User: How can a small protein grip a mostly helical surface where greasy side chains mingle with serines and threonines? My target is the flagellar basal body rod protein FlgB from Rhodobacterales, and I have a 64-residue minibinder.

Target: MKNLTILNTASAMVAHANERHGVIARNIAHADTPGYRTQDLKDFTDSYREMTSSGLRATRDDHAFGAHRGLDLSVQTVLDTPVAPNGNSVSLEHEMIRMAENRHQHELALSVYKTSMSILRTSLGR

Starting binder: SRAERLFRPFRKLESKYKQLGMPIPKEVVEEALSLFRAIASEEAKTNPSVQEQIRHFEELIAAQ

Predicted complex (target, then binder):
Amino acid sequence: MKNLTILNTASAMVAHANERHGVIARNIAHADTPGYRTQDLKDFTDSYREMTSSGLRATRDDHAFGAHRGLDLSVQTVLDTPVAPNGNSVSLEHEMIRMAENRHQHELALSVYKTSMSILRTSLGR
Amino acid sequence: SRAERLFRPFRKLESKYKQLGMPIPKEVVEEALSLFRAIASEEAKTNPSVQEQIRHFEELIAAQ
Repeated sequence: MKNLTILNTASAMVAHANERHGVIARNIAHADTPGYRTQDLKDFTDSYREMTSSGLRATRDDHAFGAHRGLDLSVQTVLDTPVAPNGNSVSLEHEMIRMAENRHQHELALSVYKTSMSILRTSLGR
Repeated sequence: SRAERLFRPFRKLESKYKQLGMPIPKEVVEEALSLFRAIASEEAKTNPSVQEQIRHFEELIAAQ
């Protein structure tokens, strides 16, 4: 089984953006929920750097789209956000900005994946 | 040329990682260099343009 590092990185970016989309959508859905605290994922670049700097590979047994298994995709409460009297910390304005930023990141991640495939096709002669 | 066919998409990849605010991971550059050498091994011995492209890969790795 061939490990395709160039695709594995791109796949991890896509997976991160997909997970983050769901977290942001959940924040928006709970903008009026008493006690709810807004959530996010750790930044992709930080998660990827930590994984590679530790010397640990994400996986030995990956396929093209599963290469992100070692990436930290855990959900965390966003710290240092204002908390309303009902205990809710969601700012719809900020969540909408985060959603737009994440959509852009997702598009760039797909573009990285497409370009990575082009490199592999060229190396195989078509 | 064979060298240009591989190096062109790699330049595009560099640009896309830059748009993400992230350097190309060292492991990705190493894999790309291995692929480039496999395609252009004979040209790499005598062609200055190919040698320059290899040096570019090596500089990216060293910058990590």

Expert: It has to cover nonpolar patches without stranding polar groups away from water. Every structure and binding effect here is a computational prediction, with no experiment behind it. Each candidate carries binder mutations and is compared with the current lead, initially your starting sequence.

User: What do L13F and L20S do together?

Expert: Both sit in the binder's first helix. Leu13 nestles among target Ile6, Val112, Thr115 and Ile119, while Leu20 touches target Met13 and Leu108. The pair is expected to hurt, and the candidate has no reliable docked position. A ring may crowd one patch while serine leaves the other uncovered.

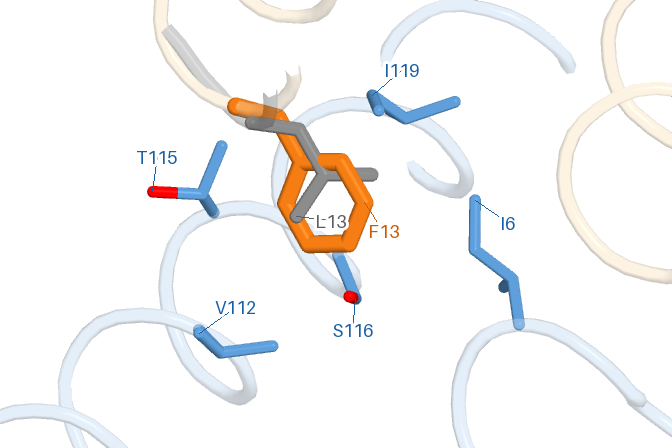
L13F is overlaid on the lead's pose near target Ile6, Val112, Thr115 and Ile119, with the old side chain gray, the new one orange and target residues blue. Each close-up shows one of several predicted models, with close polar atoms joined by dashes; the text counts only contacts that most of the models share.

User: And L13Y by itself?

Expert: This replaces the same enclosed leucine, and the predicted effect is negative. The binder's placement becomes uncertain. Tyrosine may be too bulky, and its hydroxyl would need a partner in largely nonpolar surroundings.

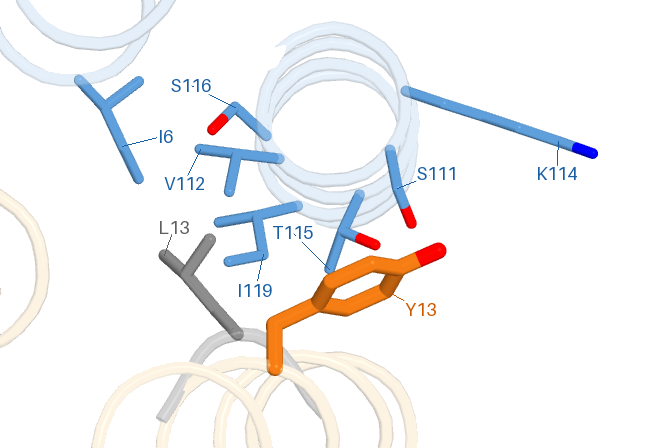
L13Y is overlaid on the lead's pose near target Ile6, Val112, Thr115 and Ile119.

User: What about reversing a charge with E31K?

Expert: Glu31, in the second helix, lies against target Thr5 and Ile6 and hydrogen-bonds to their backbone. Lysine is expected to hurt, with no dependable binding arrangement. A carboxylate can accept hydrogen bonds from backbone NH groups, which lysine's amine cannot, so an anchor is probably lost.

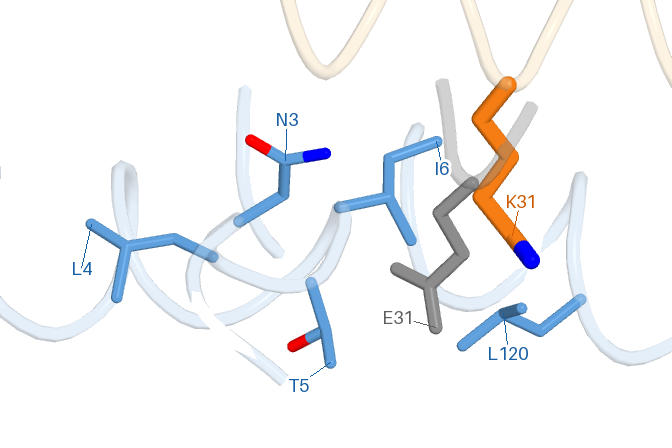
E31K is shown beside target Leu4, Thr5 and Ile6.

User: How does R5T with Y17F fare?

Expert: In the first helix, Arg5 grazes target Thr122, and Tyr17 rests against target Thr9, Met13 and Val112. The predicted effect is negative, and the docking is unresolved. Threonine suits helices less well than arginine, and phenylalanine lacks the hydroxyl, but neither change can be singled out.

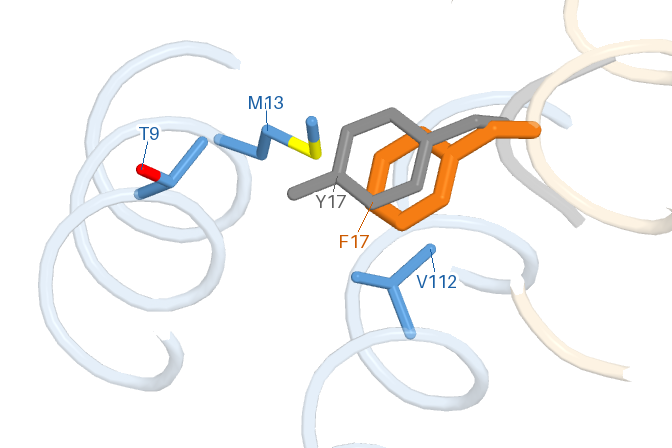
Y17F is overlaid on the lead's pose near target Thr9, Met13 and Val112.

User: What happens with P25V?

Expert: Pro25, in the loop between the first two helices, leans on target Tyr48. Valine is expected to hurt, leaving no trustworthy pose. Proline restrains the backbone and sits well against aromatic rings, and valine may lose both advantages.

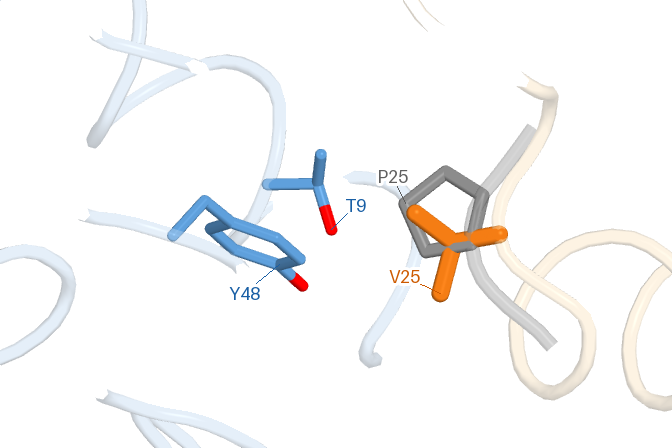
P25V is shown with target Thr9 and Tyr48.

User: Suppose F10L and L13F trade a ring between positions?

Expert: Phe10, a helical turn from Leu13, shares its contact with target Ile119. The swap has a negative predicted effect, and the complex is poorly defined. Overall composition is unchanged, suggesting that where the bulk sits matters.

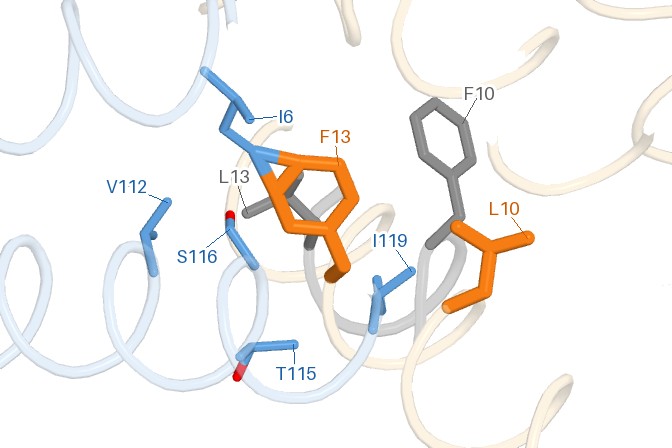
F10L and L13F are shown with target Ile6, Val112, Thr115 and Ile119.

User: What about P25M plus E31Y?

Expert: These replace the proline against target Tyr48 and the glutamate bonded to the backbone of target Thr5 and Ile6. Together they are expected to hurt, and no convincing pose emerges. A looser loop, the missing carboxylate or both could be responsible.

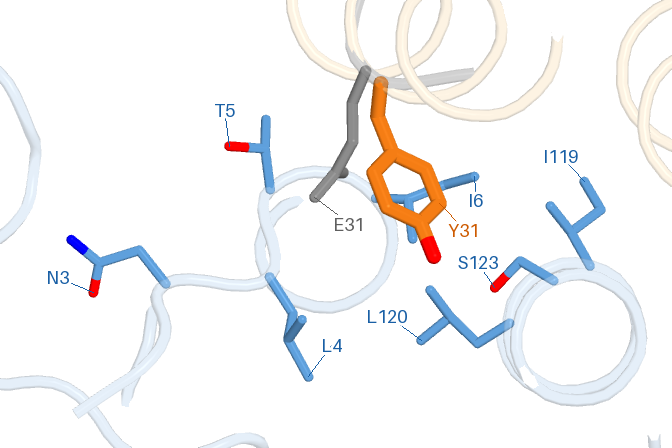
E31Y is overlaid on the lead's pose near target Leu4, Thr5 and Ile6.

User: How about L13N?

Expert: Asparagine is near in size to the leucine lying between target Ile6, Val112, Thr115 and Ile119. Its predicted effect is negative, with no settled placement. Burying an amide there probably costs hydrogen bonds to water without replacing them.

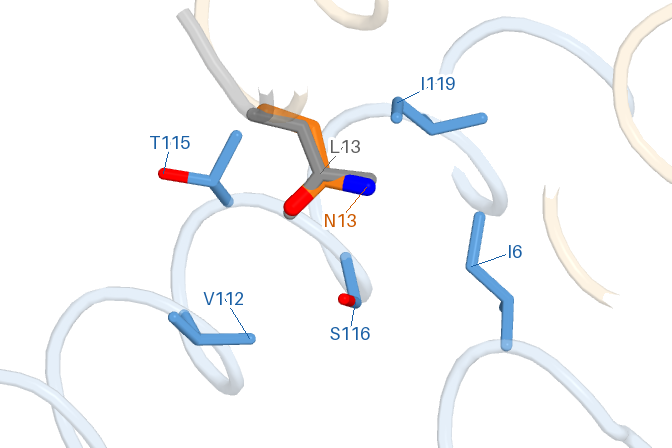
L13N is overlaid on the lead's pose near target Ile6, Val112, Thr115 and Ile119.

User: And L13F alone?

Expert: This isolates the ring in that same cluster of target side chains. It is expected to hurt, again leaving the docking uncertain. Since phenylalanine is nonpolar too, the site seems to select for shape as well as greasiness. This mutation could suffice to explain the earlier pairs containing it.

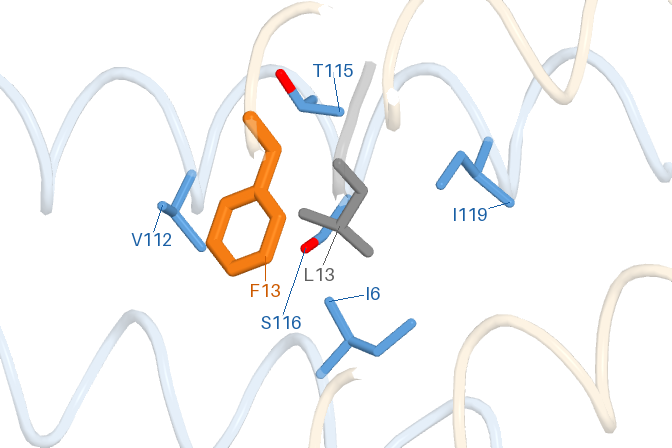
L13F is shown among target Ile6, Val112, Thr115 and Ile119.

User: What does K12R with Y17F give?

Expert: Lys12, in the first helix, only brushes target Thr115, while Tyr17 meets target Thr9, Met13 and Val112. The predicted effect is neutral, so the lead stays. Arg12 skims target Ser118 instead, and Phe17 keeps Met13 and Val112 but loses Thr9. The hydroxyl looks dispensable in this combination.

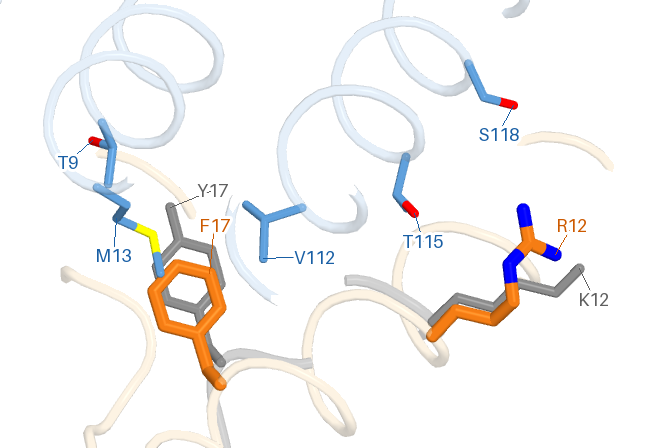
K12R and Y17F are shown with target Thr9, Met13, Val112, Thr115 and Ser118.

User: And L13F combined with E31A?

Expert: This alters both the enclosed leucine and the backbone-bonding glutamate, which each touch target Ile6. The pair is expected to hurt and yields no credible pose. Alanine cannot make those hydrogen bonds, but L13F is unfavorable alone, so alanine's share is unknown.

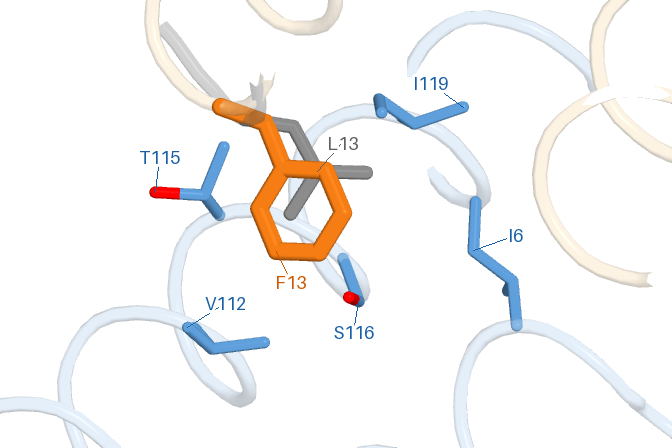
L13F is overlaid on the lead's pose near target Ile6, Val112, Thr115 and Ile119.

User: What about L20P and I39K?

Expert: Leu20 covers target Met13 and Leu108, and Ile39, in the second helix, touches target Ser123. The predicted effect is negative, with the binder's position undetermined. Proline may distort the first helix, while lysine puts charge where a nonpolar contact was.

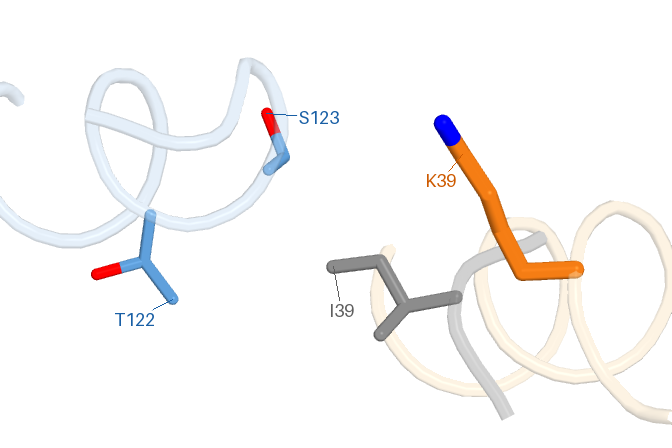
I39K is overlaid on the lead's pose near target Thr122 and Ser123.

User: How do L35M and T46K fare?

Expert: Leu35, in the second helix, touches target Ser123, while Thr46, in the third, has no lasting target contact. The pair is expected to help greatly, and this candidate becomes the current lead. Met35 still meets Ser123, Lys46 makes no consistent contact, and binder Arg2 now reaches target Gly125. Flexible methionine might fit better, or lysine might favor the helix, but the contacts don't explain so large a gain or assign the credit.

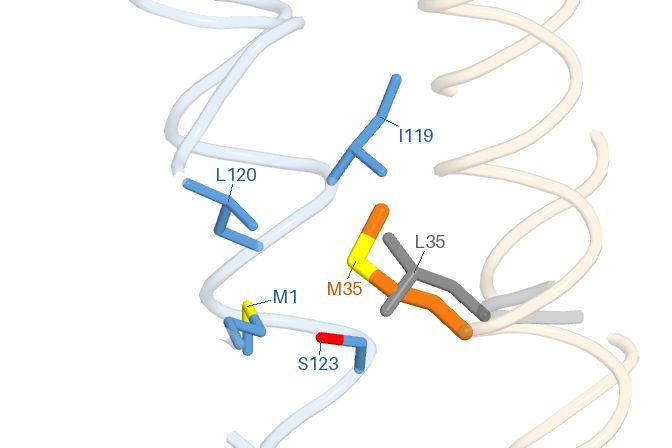
L35M is shown near target Ile119, Leu120 and Ser123.

User: From that lead, what do L6E and I39L do?

Expert: Leu6, in the first helix, lies against target Ile119 and Thr122, and Ile39 against target Ser123. The predicted effect is strongly negative. Leu39 retains Ser123, but Glu6 keeps only Thr122. Binder Arg2 also loses target Gly125, and binder Val28 loses target Thr5. Swapping the nonpolar cover on Ile119 for a charge is a plausible cause, though it isn't isolated.

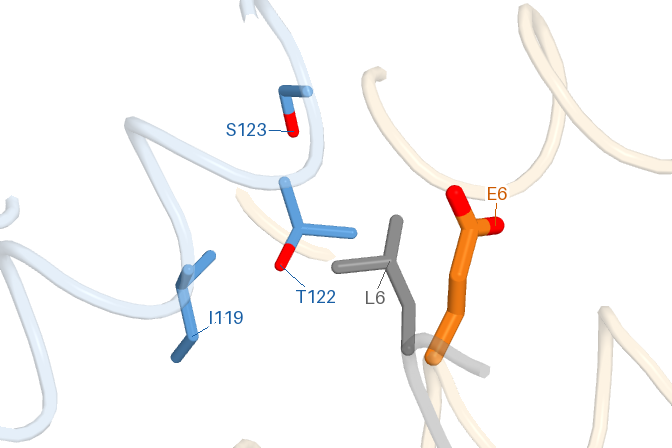
L6E is shown beside target Ile119, Thr122 and Ser123.

User: What about E31T with I39M?

Expert: In this lead, Glu31 touches target Leu4, Thr5 and Ile6, bonding to the backbone of the latter two, and Ile39 meets target Ser123. These mutations are expected to hurt badly, and no reliable complex results. Threonine may be too short to reach that backbone, although methionine could also contribute.

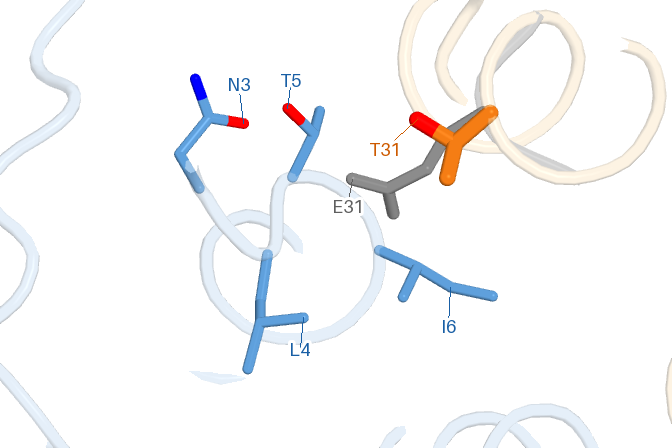
E31T is overlaid on the lead's pose near target Leu4, Thr5 and Ile6.

User: And M22E?

Expert: Met22 extends from the loop toward target Met13, Phe44 and Tyr48. Glutamate has a large negative predicted effect, with the docking left unclear. That sulfur-containing and aromatic patch probably offers a carboxylate little in return for shedding water.

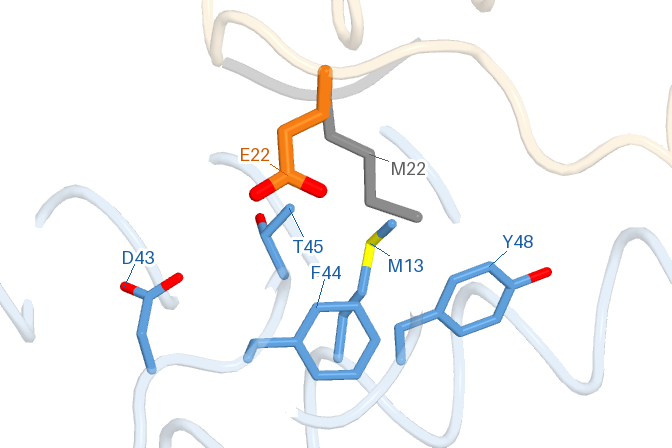
M22E is shown near target Met13, Phe44 and Tyr48.

User: What does P9E do?

Expert: Pro9 sits within the first helix, touching target Ile119. Glutamate is expected to help, and this becomes the current lead, retaining L35M and T46K. Glu9 keeps Ile119 and adds contact and a hydrogen bond with target Ser118, while binder Arg2 gains a bond to the backbone of target Thr122. The carboxylate has a polar partner here, and removing proline may also regularize the helix.

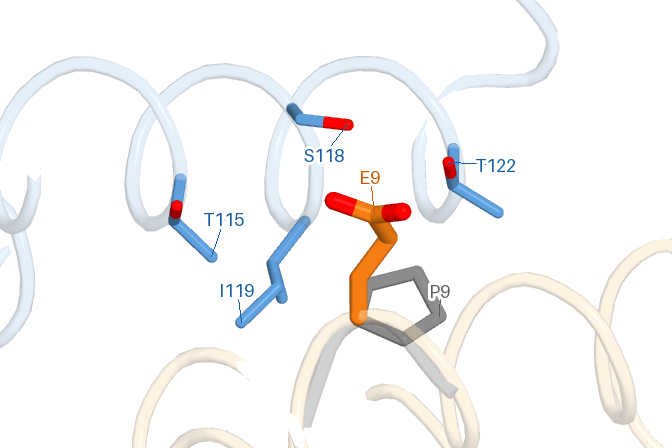
P9E is shown with target Thr115, Ser118, Ile119 and Thr122.

User: How about K16L?

Expert: Lys16, in the first helix, hydrogen-bonds to target Ser111 and lies along it, Val112 and Thr115. Leucine is expected to make little difference, so the lead stands. It still touches Ser111 and Val112, but loses the bond and Thr115. Perhaps the bond is worth little, or nonpolar contact compensates.

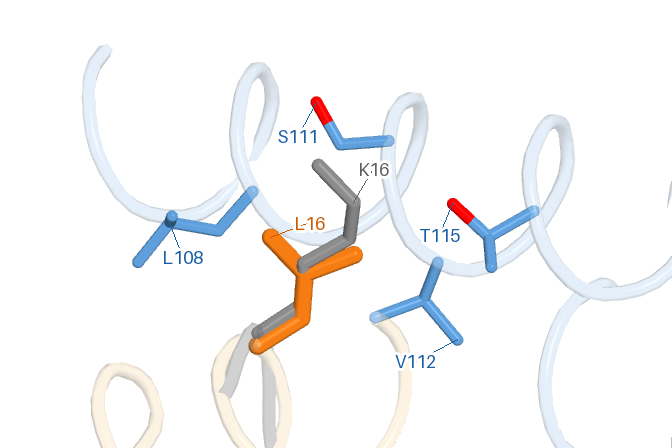
K16L is shown with target Leu108, Ser111, Val112 and Thr115.

User: And Y17F with I24M?

Expert: Tyr17 now touches target Met13 and Val112, while Ile24, in the loop, has no persistent target contact. The predicted effect is strongly negative. Phe17 keeps both partners and adds target Thr9, and Met24 makes no regular contact. Binder Phe10 gains target Ile119, and binder Leu6 loses target Ser123. Binder Arg2 touches target Thr122 but loses the bond to its backbone. These shifts don't clearly explain the drop. Y17F is tolerated alongside K12R, so I24M might disturb the loop, but that remains an inference.

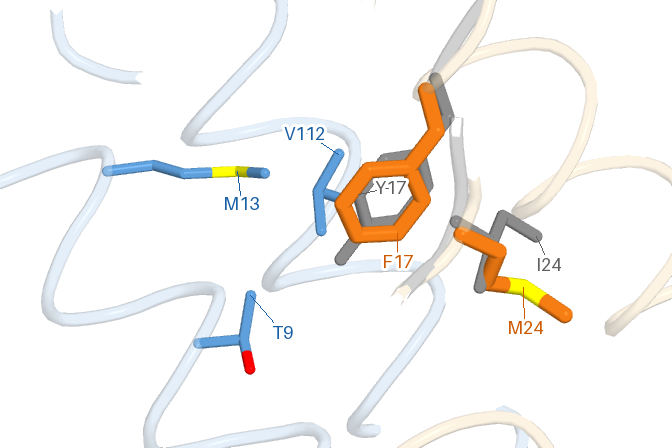
Y17F and I24M are shown with target Thr9, Met13 and Val112.

User: Which design comes out best overall?

Expert: The one carrying P9E, L35M and T46K. Its predicted binding is far better than the starting design's, and its interface is modelled with confidence.

Final binder: SRAERLFREFRKLESKYKQLGMPIPKEVVEEALSMFRAIASEEAKKNPSVQEQIRHFEELIAAQ

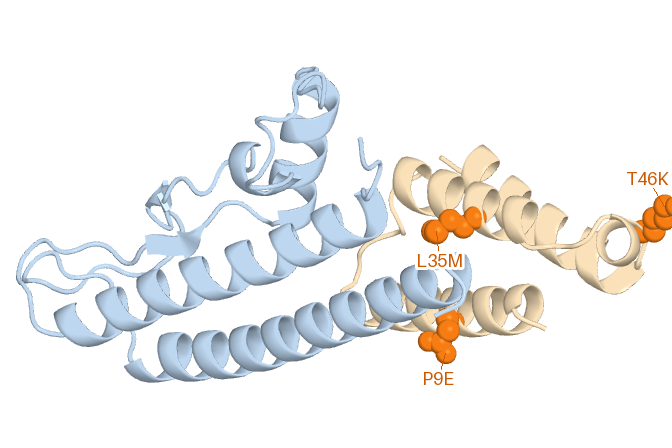
The final complex shows the target in pale blue and the binder in pale orange, with side chains that differ from the start as orange spheres.

User: So what does this target want from a binder?

Expert: The predictions favor a nonpolar core with well-placed polar partners. Binder Leu13 fits among target Ile6, Val112, Thr115 and Ile119, preferred over both rings and an amide. Binder Leu6 covers target Ile119, while binder Leu20 and a ring at 17 cover target Met13, although those positions are only varied in pairs. In the loop, the predictions favor Met22 and Pro25 against the target's Phe44 and Tyr48 patch.

Glutamate is favored at binder position 31, for the backbone of target Thr5 and Ile6, and at 9, for target Ser118. Binder Arg2 bonds to the backbone of target Thr122 and Ser123. Binder Met35, touching target Leu120 and Ser123, is favored together with Lys46, while position 16 accepts lysine or leucine.

The predictions argue against bulk or polarity at binder position 13, a negative charge at 22, valine at 25, and giving up the carboxylate at 31.